Mutating a minibinder against MtrR

An arginine projected from a helix of the target, offering a positive charge to pair with and a long side chain to pack against, with a phenylalanine about a turn away. The target was the HTH-type transcriptional regulator MtrR from Actinomycetes, and the binder was a helical protein of 71 residues. No measurements stood behind this work; the structures and binding outcomes were all computed predictions.

The target sequence: MTIAHVMSACDMTTITGMVRWEPGAGGRLREAALELYVERGYEQTTVAEIAQRAGVTARTFFRHFADKREVLFAGSQELQDGLAQAVRAAPPATGALGAVEAALEVAAEWLGRDHPHSRQRQSVVEANPELRERELIKMARIGAALAEGLRRRGVPDPEATLAAEVGIVTLRVAFGQWVSRPEPSDLGALMRETLSALRAVTAR

The starting binder: SEEEEAELDAAFEEFYAEIREEMMEEFKKENGFGSPKQEAEFENRLVAVMYEVFKAMEAEAEEEEEEEEEQ

The predicted pose of the binder on its target:
């Protein structure tokens, strides 16, 4: 895996500067796949069709993605790593849920960049059992990475696992609400509101 | 290099195209008129397998060339 392949697969993970659309083969493949999944259906779409639409070959497709499913999950490892890093980088006095909240802010910035795109992607994921299963696996991996980050901060189990699961539930609920709205809204605010609601449920 | 990658892209397309045609004919013969979903699923599995075979063939050819040059 070369640096060029990683950058192409993760074009949308660059957060520090103004995001410019990059014309790399990975970006073109992601756009082509989503267009075709919406137009024709995920199950009816072939790798060859995606490659043709993107102006590249099937071999180029496989240099970027293991299969057509993975195209919709480009950048998930980078998100996972960024969230784990956010947990580790939280100030030492920060409690477990505070560290998780820091990770949710990073997630909001990363996931909240393009509401119309996210709605379209999510509609395809929700319509296809194979993609729903893959999304669940990716979320479980993020949860494990958050828990590991918390353990490295000195949070013992089961508290590390529980705090990580709170983060995952918050992310899922907030993101689901965000994409269900027809107009863009502030994903970070939704995450903060959702976490607050969860804390309120446990209070007396 | 970009030139080597382009040559490999063309070689894979040729390799896959011949096998795809035969395997799609065999799939249809065994299953009659498959649904678009079934045909897409079969083709996607086939191209992925063919890619892995092609990578293995590339790796073997590179090893053989290195051994010949050392002799």
């Amino acid at each position: 895996m070369t640096i060029a392949h990683v950058m192409s697969a993760c074009d949308m993970t660059t957060i520090t500067g103004m995001v410019r659309w990059e014309p790399g083969a990975g970006g073109r493949l992601r756009e082509a796949a989503l267009e075709l999944y919406v137009e024709r259906g995920y199950e009816q779409t072939t790798v060859a069709e995606i490659a043709q639409r993107a102006g590249v070959t099937a071999r180029t497709f496989f240099r970027h993605f293991a299969d057509k499913r993975e195209v919709l999950f480009a950048g998930s490892q980078e998100l996972q790593d960024g969230l784990a890093q956010a947990v580790r980088a939280a100030p030492p006095a920060t409690g477990a849920l505070g560290a998780v909240e820091a990770a949710l802010e990073v997630a909001a910035e990363w996931l909240g960049r393009d509401h119309p795109h996210s709605r379209q992607r999510q509609s395809v994921v929700e319509a296809n059992p194979e993609l729903r299963e893959r999304e669940l696996i990716k979320m479980a991996r993020i949860g494990a990475a958050l828990a590991e980050g918390l353990r490295r901060r000195g949070v013992p189990d089961p508290e590390a696992t529980l705090a990580a699961e709170v983060g995952i539930v918050t992310l899922r609920v907030a993101f689901g609400q965000w994409v269900s709205r027809p107009e863009p809204s502030d994903l970070g605010a939704l995450m903060r509101e959702t976490l607050s609601a969860l804390r309120a449920v446990t209070a007396r | 290099s970009e030139e080597e990658e382009a040559e490999l892209d063309a070689a894979f397309e040729e390799f896959y195209a011949e096998i795809r045609e035969e395997m799609m004919e065999e799939f249809k013969k065994e299953n009659g008129f498959g649904s678009p979903k079934q045909e897409a699923e079969f083709e996607n599995r086939l191209v992925a397998v063919m890619y892995e075979v092609f990578k293995a063939m590339e790796a073997e050819a590179e090893e053989e060339e290195e051994e010949e040059e050392e002799q």

That arginine was the target's Arg59. The binder's Glu5, Asp9 and Glu58 formed salt bridges with it, while Leu8, Phe12 and Tyr51 lay against it. The binder's second helix also covered the target's Phe62 and reached its stretch from Glu43 to Val47. Each variant was made from, and compared with, the best design so far, which I'll call the working design.

Bearing N44R and F54Y, both in the second helix, the first variant was predicted to bind far less strongly. The binder's Asn44 had hydrogen-bonded to the backbone of target Thr45 and Val47, while its Phe54 only grazed target Arg59. The variant could not be placed reliably on the target. A long arginine may have been a poor stand-in for a short amide, though this pair could not assign the blame.

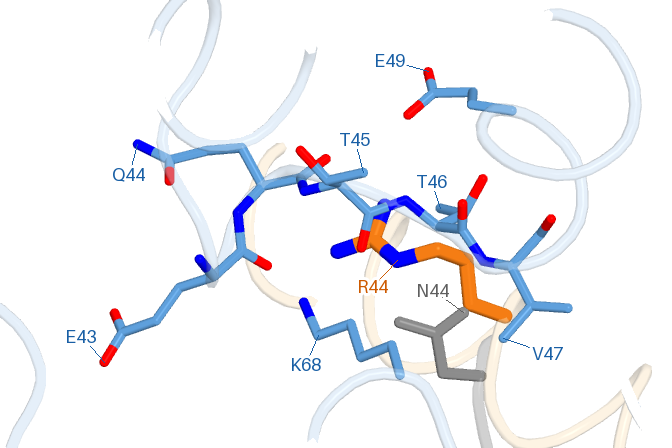
N44R is overlaid on the earlier pose near target Thr45, Thr46 and Val47, with the old side chain gray, the new one orange and target residues blue. Only one of the repeated predictions is pictured each time, with dashes for its possible hydrogen bonds; the description keeps to bonds found in a majority of the models.

The binder was next altered by K37R and A40S, and its modelled grip loosened greatly. Its Lys37 had formed a salt bridge with target Glu43, and its Ala40 had rested on target Gln44. No dependable complex emerged. Arginine kept the charge, so its different shape, serine's added polarity, or both may have mattered.

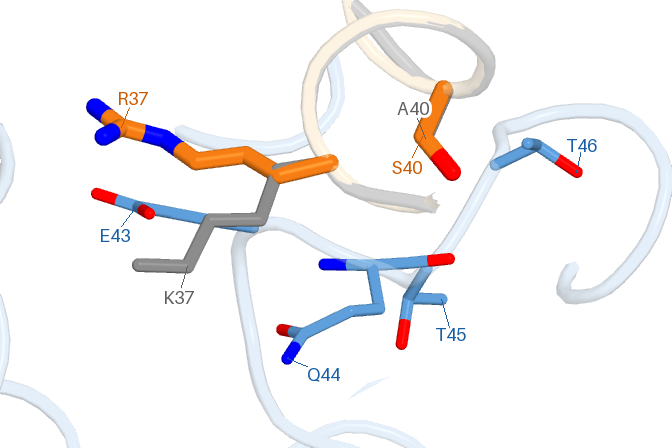
K37R and A40S are overlaid on the earlier pose near target Glu43 and Gln44.

As for F12V with A40G, the pair weakened predicted affinity. The binder's Phe12 had leaned on target Arg59, and its Ala40 on target Gln44. Both mutations trimmed packing surface, and glycine tends to loosen helices, but the variant's placement was too uncertain to confirm either explanation.

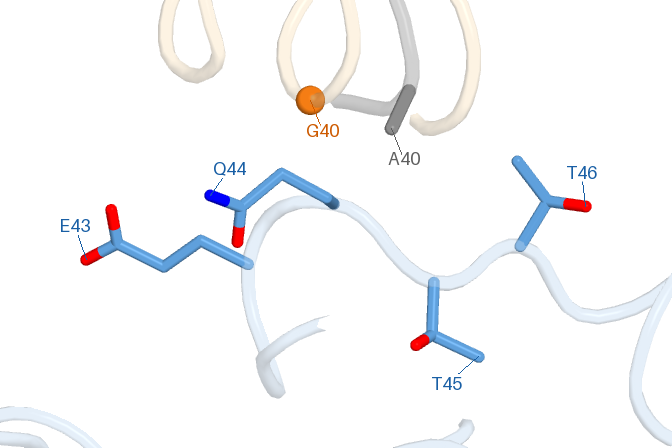
A40G is overlaid on the earlier pose near target Glu43 and Gln44.

Carrying E5Q alone, the binder was expected to bind much less strongly. Glu5, early in its first helix, had made salt bridges with target Arg59 and Arg63, and with glutamine no clear binding mode was found. Since the side chains are similar in size, this particular design probably depended on the charge.

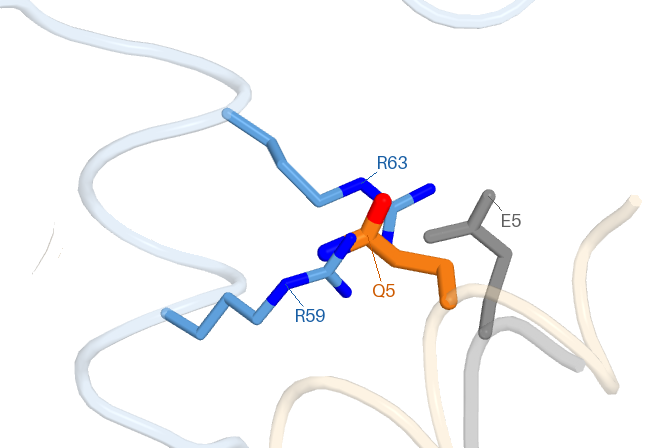
E5Q is overlaid on the earlier pose beside target Arg59 and Arg63.

When F12P and V47I were introduced, the computed grip slackened sharply. The binder's Phe12 and Val47 had touched target Arg59 and Phe62 respectively, and their replacements could not be located with confidence. Proline could have disrupted the first helix, and the larger isoleucine could have crowded the interface.

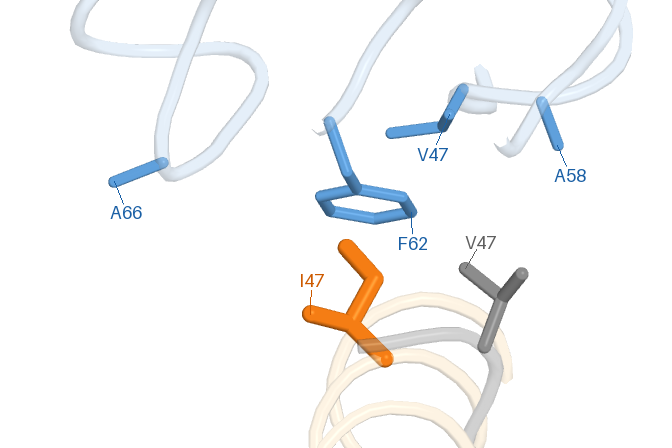
V47I is overlaid on the earlier pose near target Val47, Phe62 and Ala66.

Then came N44R by itself, which greatly lowered predicted affinity and left no trustworthy pose. This mutation was thus damaging even without F54Y. The binder's Asn44 had sat against target Thr46 while bonding to the backbone on either side, a close approach that probably left little room for arginine.

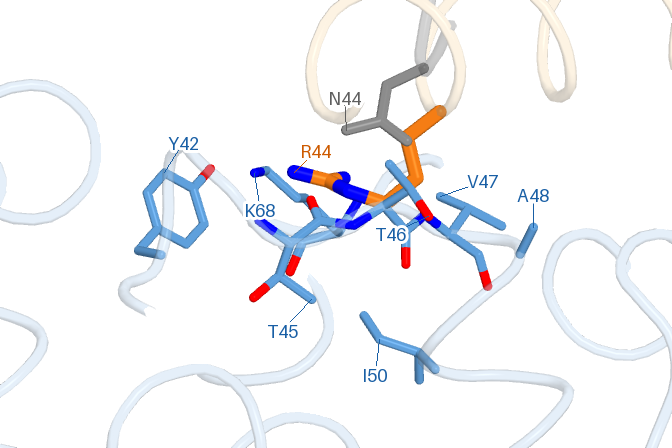
N44R is overlaid on the earlier pose among target Thr45, Thr46, Val47 and Lys68.

With E13V, the binder was predicted to hold the target far more weakly. Glu13, in its first helix, had lain against target Thr57 and hydrogen-bonded to the backbone of Ala58. A valine side chain cannot make that bond, which may be why the variant found no settled position.

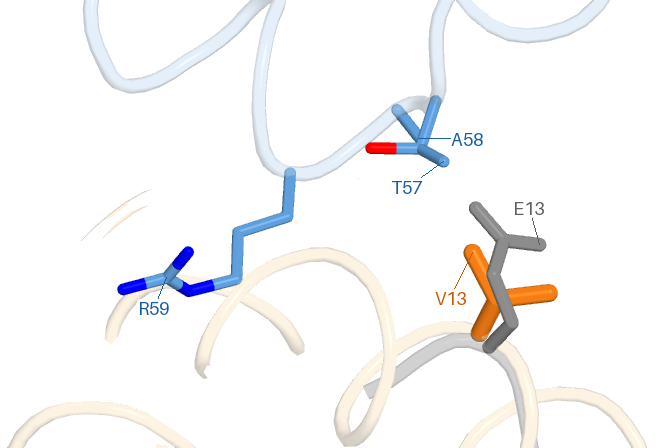
E13V is overlaid on the earlier pose near target Thr57, Ala58 and Arg59.

The first helix was then altered by M24K and N31V, and the modelled grip loosened. Neither position touched the target consistently before or after, so the contacts did not explain the loss.

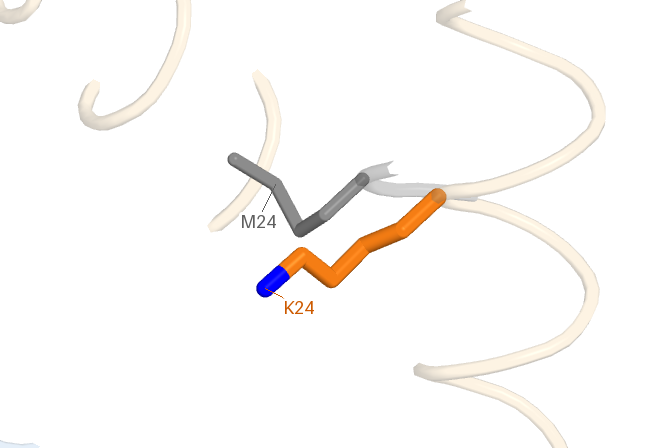
M24K is shown with no target residue close enough to draw.

Turning to L8W, this mutation reduced predicted affinity. Tryptophan lay against target Arg59 as leucine had, and the binder's Asp9 even gained a salt bridge to target Arg63. The contacts gave no clear reason for the decline, a reminder that an added interaction need not improve a design.

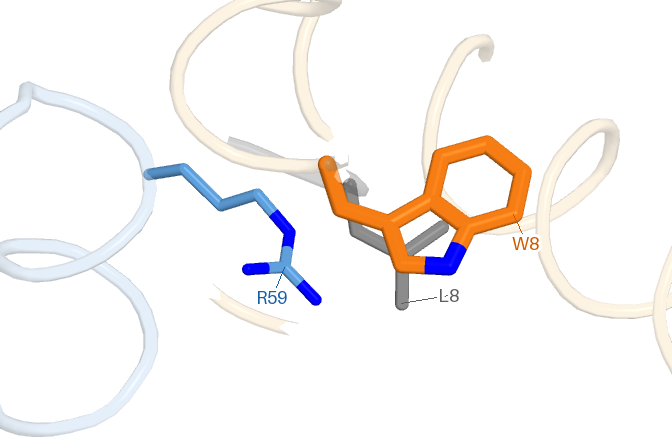
L8W is shown beside target Arg59.

Bearing L8Y and A48G, the binder was computed to bind much less strongly. Its Leu8 had met target Arg59 and its Ala48 had met target Phe62, but the variant had no reliable fit. An aromatic ring at position 8 may again have been unwelcome, or glycine may have cost packing and helix stability.

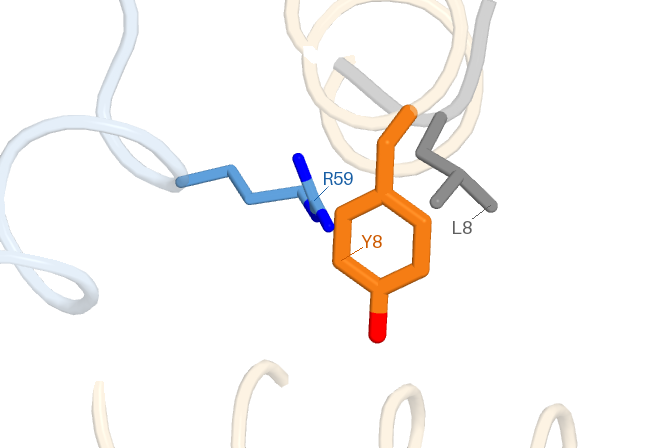
L8Y is overlaid on the earlier pose beside target Arg59.

The binder was altered by F54W, and its predicted hold became far weaker. Its Phe54 had only brushed target Arg59, yet tryptophan left the complex poorly defined. So light a contact explained little, although the larger ring may have been hard to accommodate.

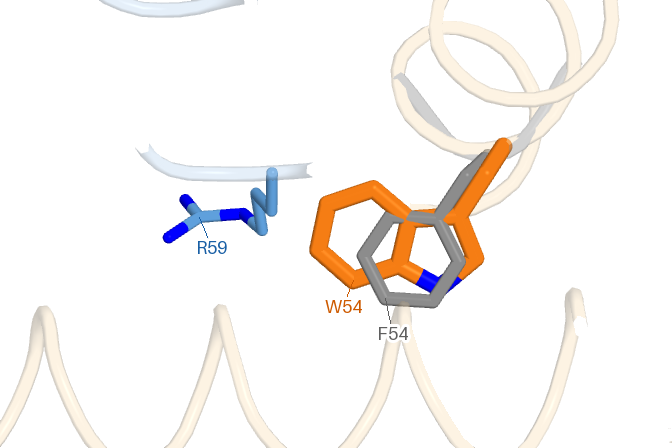
F54W is overlaid on the earlier pose beside target Arg59.

As for P36K with K55Q, both in the second helix, the pair improved predicted affinity and was carried into the working design. The binder's Lys36 skimmed target Gln44 as proline had, Gln55 came into faint contact with target Arg59, and Asp9 lost a hydrogen bond to target Thr60. Removing a positive charge near the arginine might have helped, as might replacing proline, but neither mutation was tested alone.

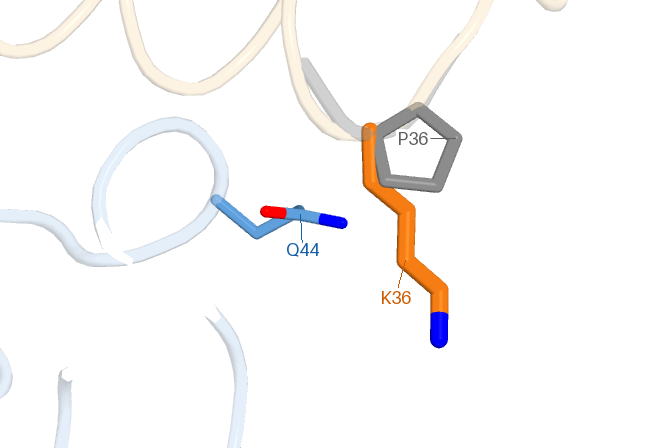
P36K is shown beside target Gln44.

With F54Y added to this new working design, binding was expected to be far weaker. The binder's Phe54 now rested against target Arg59, whereas tyrosine gave no convincing arrangement. Only a hydroxyl had been added. Together with the tryptophan result, that suggested little tolerance here for extra bulk or polarity.

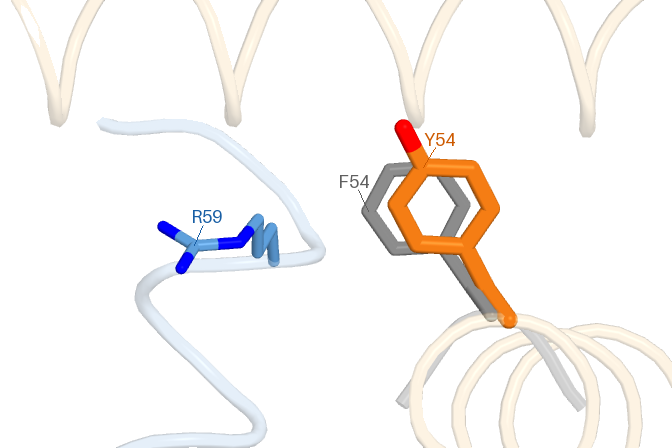
F54Y is shown beside target Arg59.

The binder then received E5Y and D9W, and its modelled grip loosened drastically. Its Glu5 had paired with target Arg59 and Arg63, and its Asp9 with Arg59 while touching Thr57. The variant could not be positioned reliably, plausibly because bulky neutral rings had replaced acids facing a positive patch.

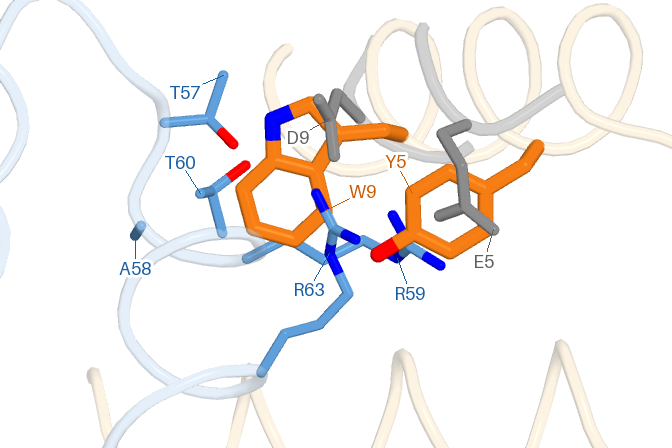
E5Y and D9W are overlaid on the earlier pose near target Thr57, Arg59 and Arg63.

Next was E21A, which greatly improved predicted affinity and joined the working design. Position 21, in the first helix, had no lasting contact with the target as either residue, but the binder shifted. Its Phe12 now reached target Phe62, and its Tyr16 settled against target Ala58 and Phe62. Meanwhile its Glu13 stopped packing against target Thr57, and its Lys37 lost both packing and a salt bridge with target Glu43. The new aromatic packing may have outweighed those losses. Alanine favors helices, but the contacts did not reveal why the binder moved.

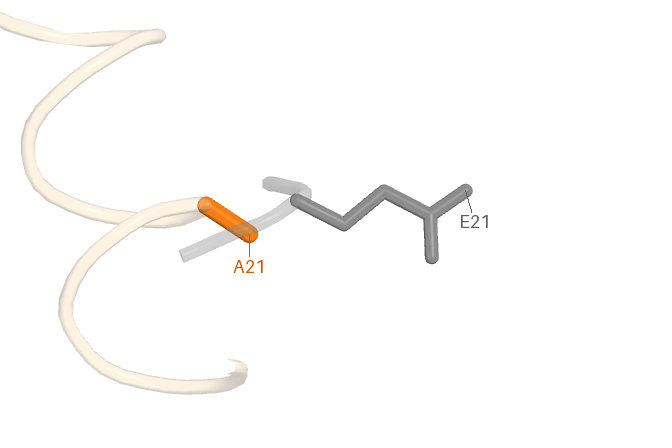
E21A is shown with no target residue close enough to draw.

Bearing E5Q and F15L, the binder was predicted to bind about as strongly as before, and the pair was not kept. Its Gln5 hydrogen-bonded to target Arg59 in place of the salt bridges to Arg59 and Arg63, while position 15 still made no consistent contact. Recall how costly E5Q had been in the starting design. The improved interface perhaps relied less on that charge, though a contribution from F15L could not be excluded.

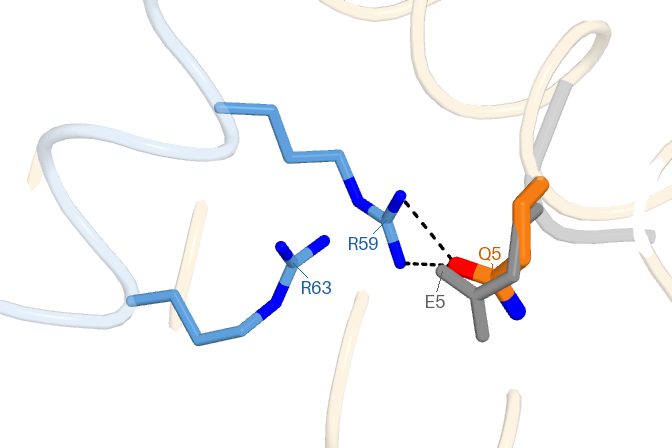
E5Q is shown beside target Arg59 and Arg63.

The binder was altered by D9L and Y16T, and its computed grip weakened severely. Its Asp9 had touched target Thr57 and paired with Arg59, and its Tyr16 had covered target Ala58 and Phe62. No credible complex remained. Losing the charge, the ring, or both could have been responsible.

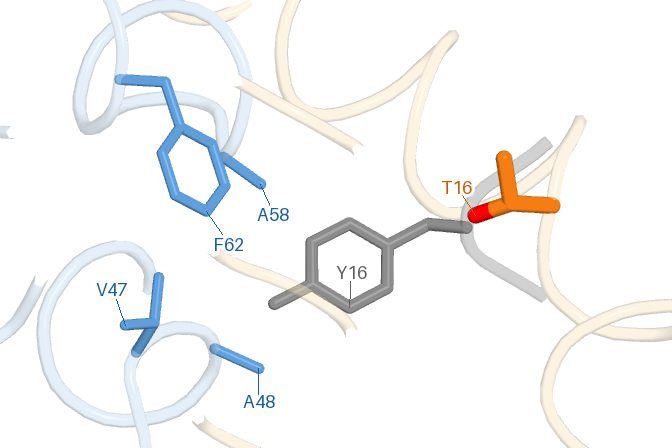
Y16T is overlaid on the earlier pose near target Ala58 and Phe62.

The best design overall therefore carried E21A, P36K and K55Q. It had a confidently modelled interface and was predicted to bind far better than the start.

Its sequence: SEEEEAELDAAFEEFYAEIRAEMMEEFKKENGFGSKKQEAEFENRLVAVMYEVFQAMEAEAEEEEEEEEEQ

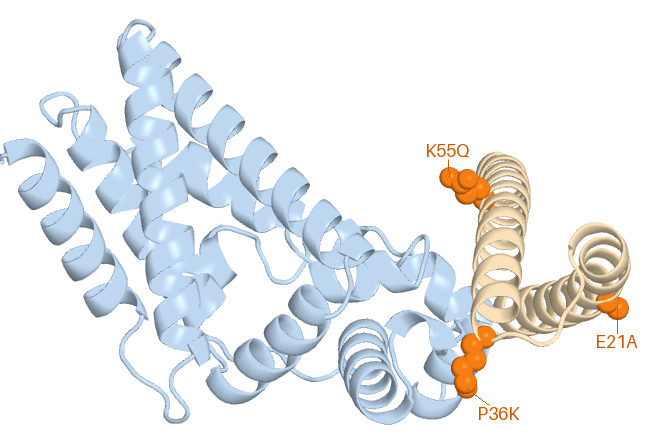
The whole final complex is shown with the target pale blue, the binder pale orange and the side chains changed by E21A, P36K and K55Q as orange spheres.

So what did this target want? The predictions favored surrounding its Arg59 with acids at binder positions 5, 9 and 58, and with nonpolar packing from Leu8, Phe12 and Phe54. Glutamine at position 5 was tolerated only in the improved design, alongside F15L. They also favored covering the target's Phe62 with the binder's Phe12, Tyr16, Val47, Met50, Tyr51 and Phe54, while the binder's Glu13 and Glu43 hydrogen-bonded to the target backbone.

On the binder, the predictions argued against arginine at 44, valine at 13, tryptophan at 8, and tyrosine or tryptophan at 54. Less certainly, because they came in pairs, they disfavored glycine or proline at helical contact sites and hydrophobic replacements for Asp9. The predicted gains came from keeping the central contact residues and changing positions at the edge of the interface or outside it.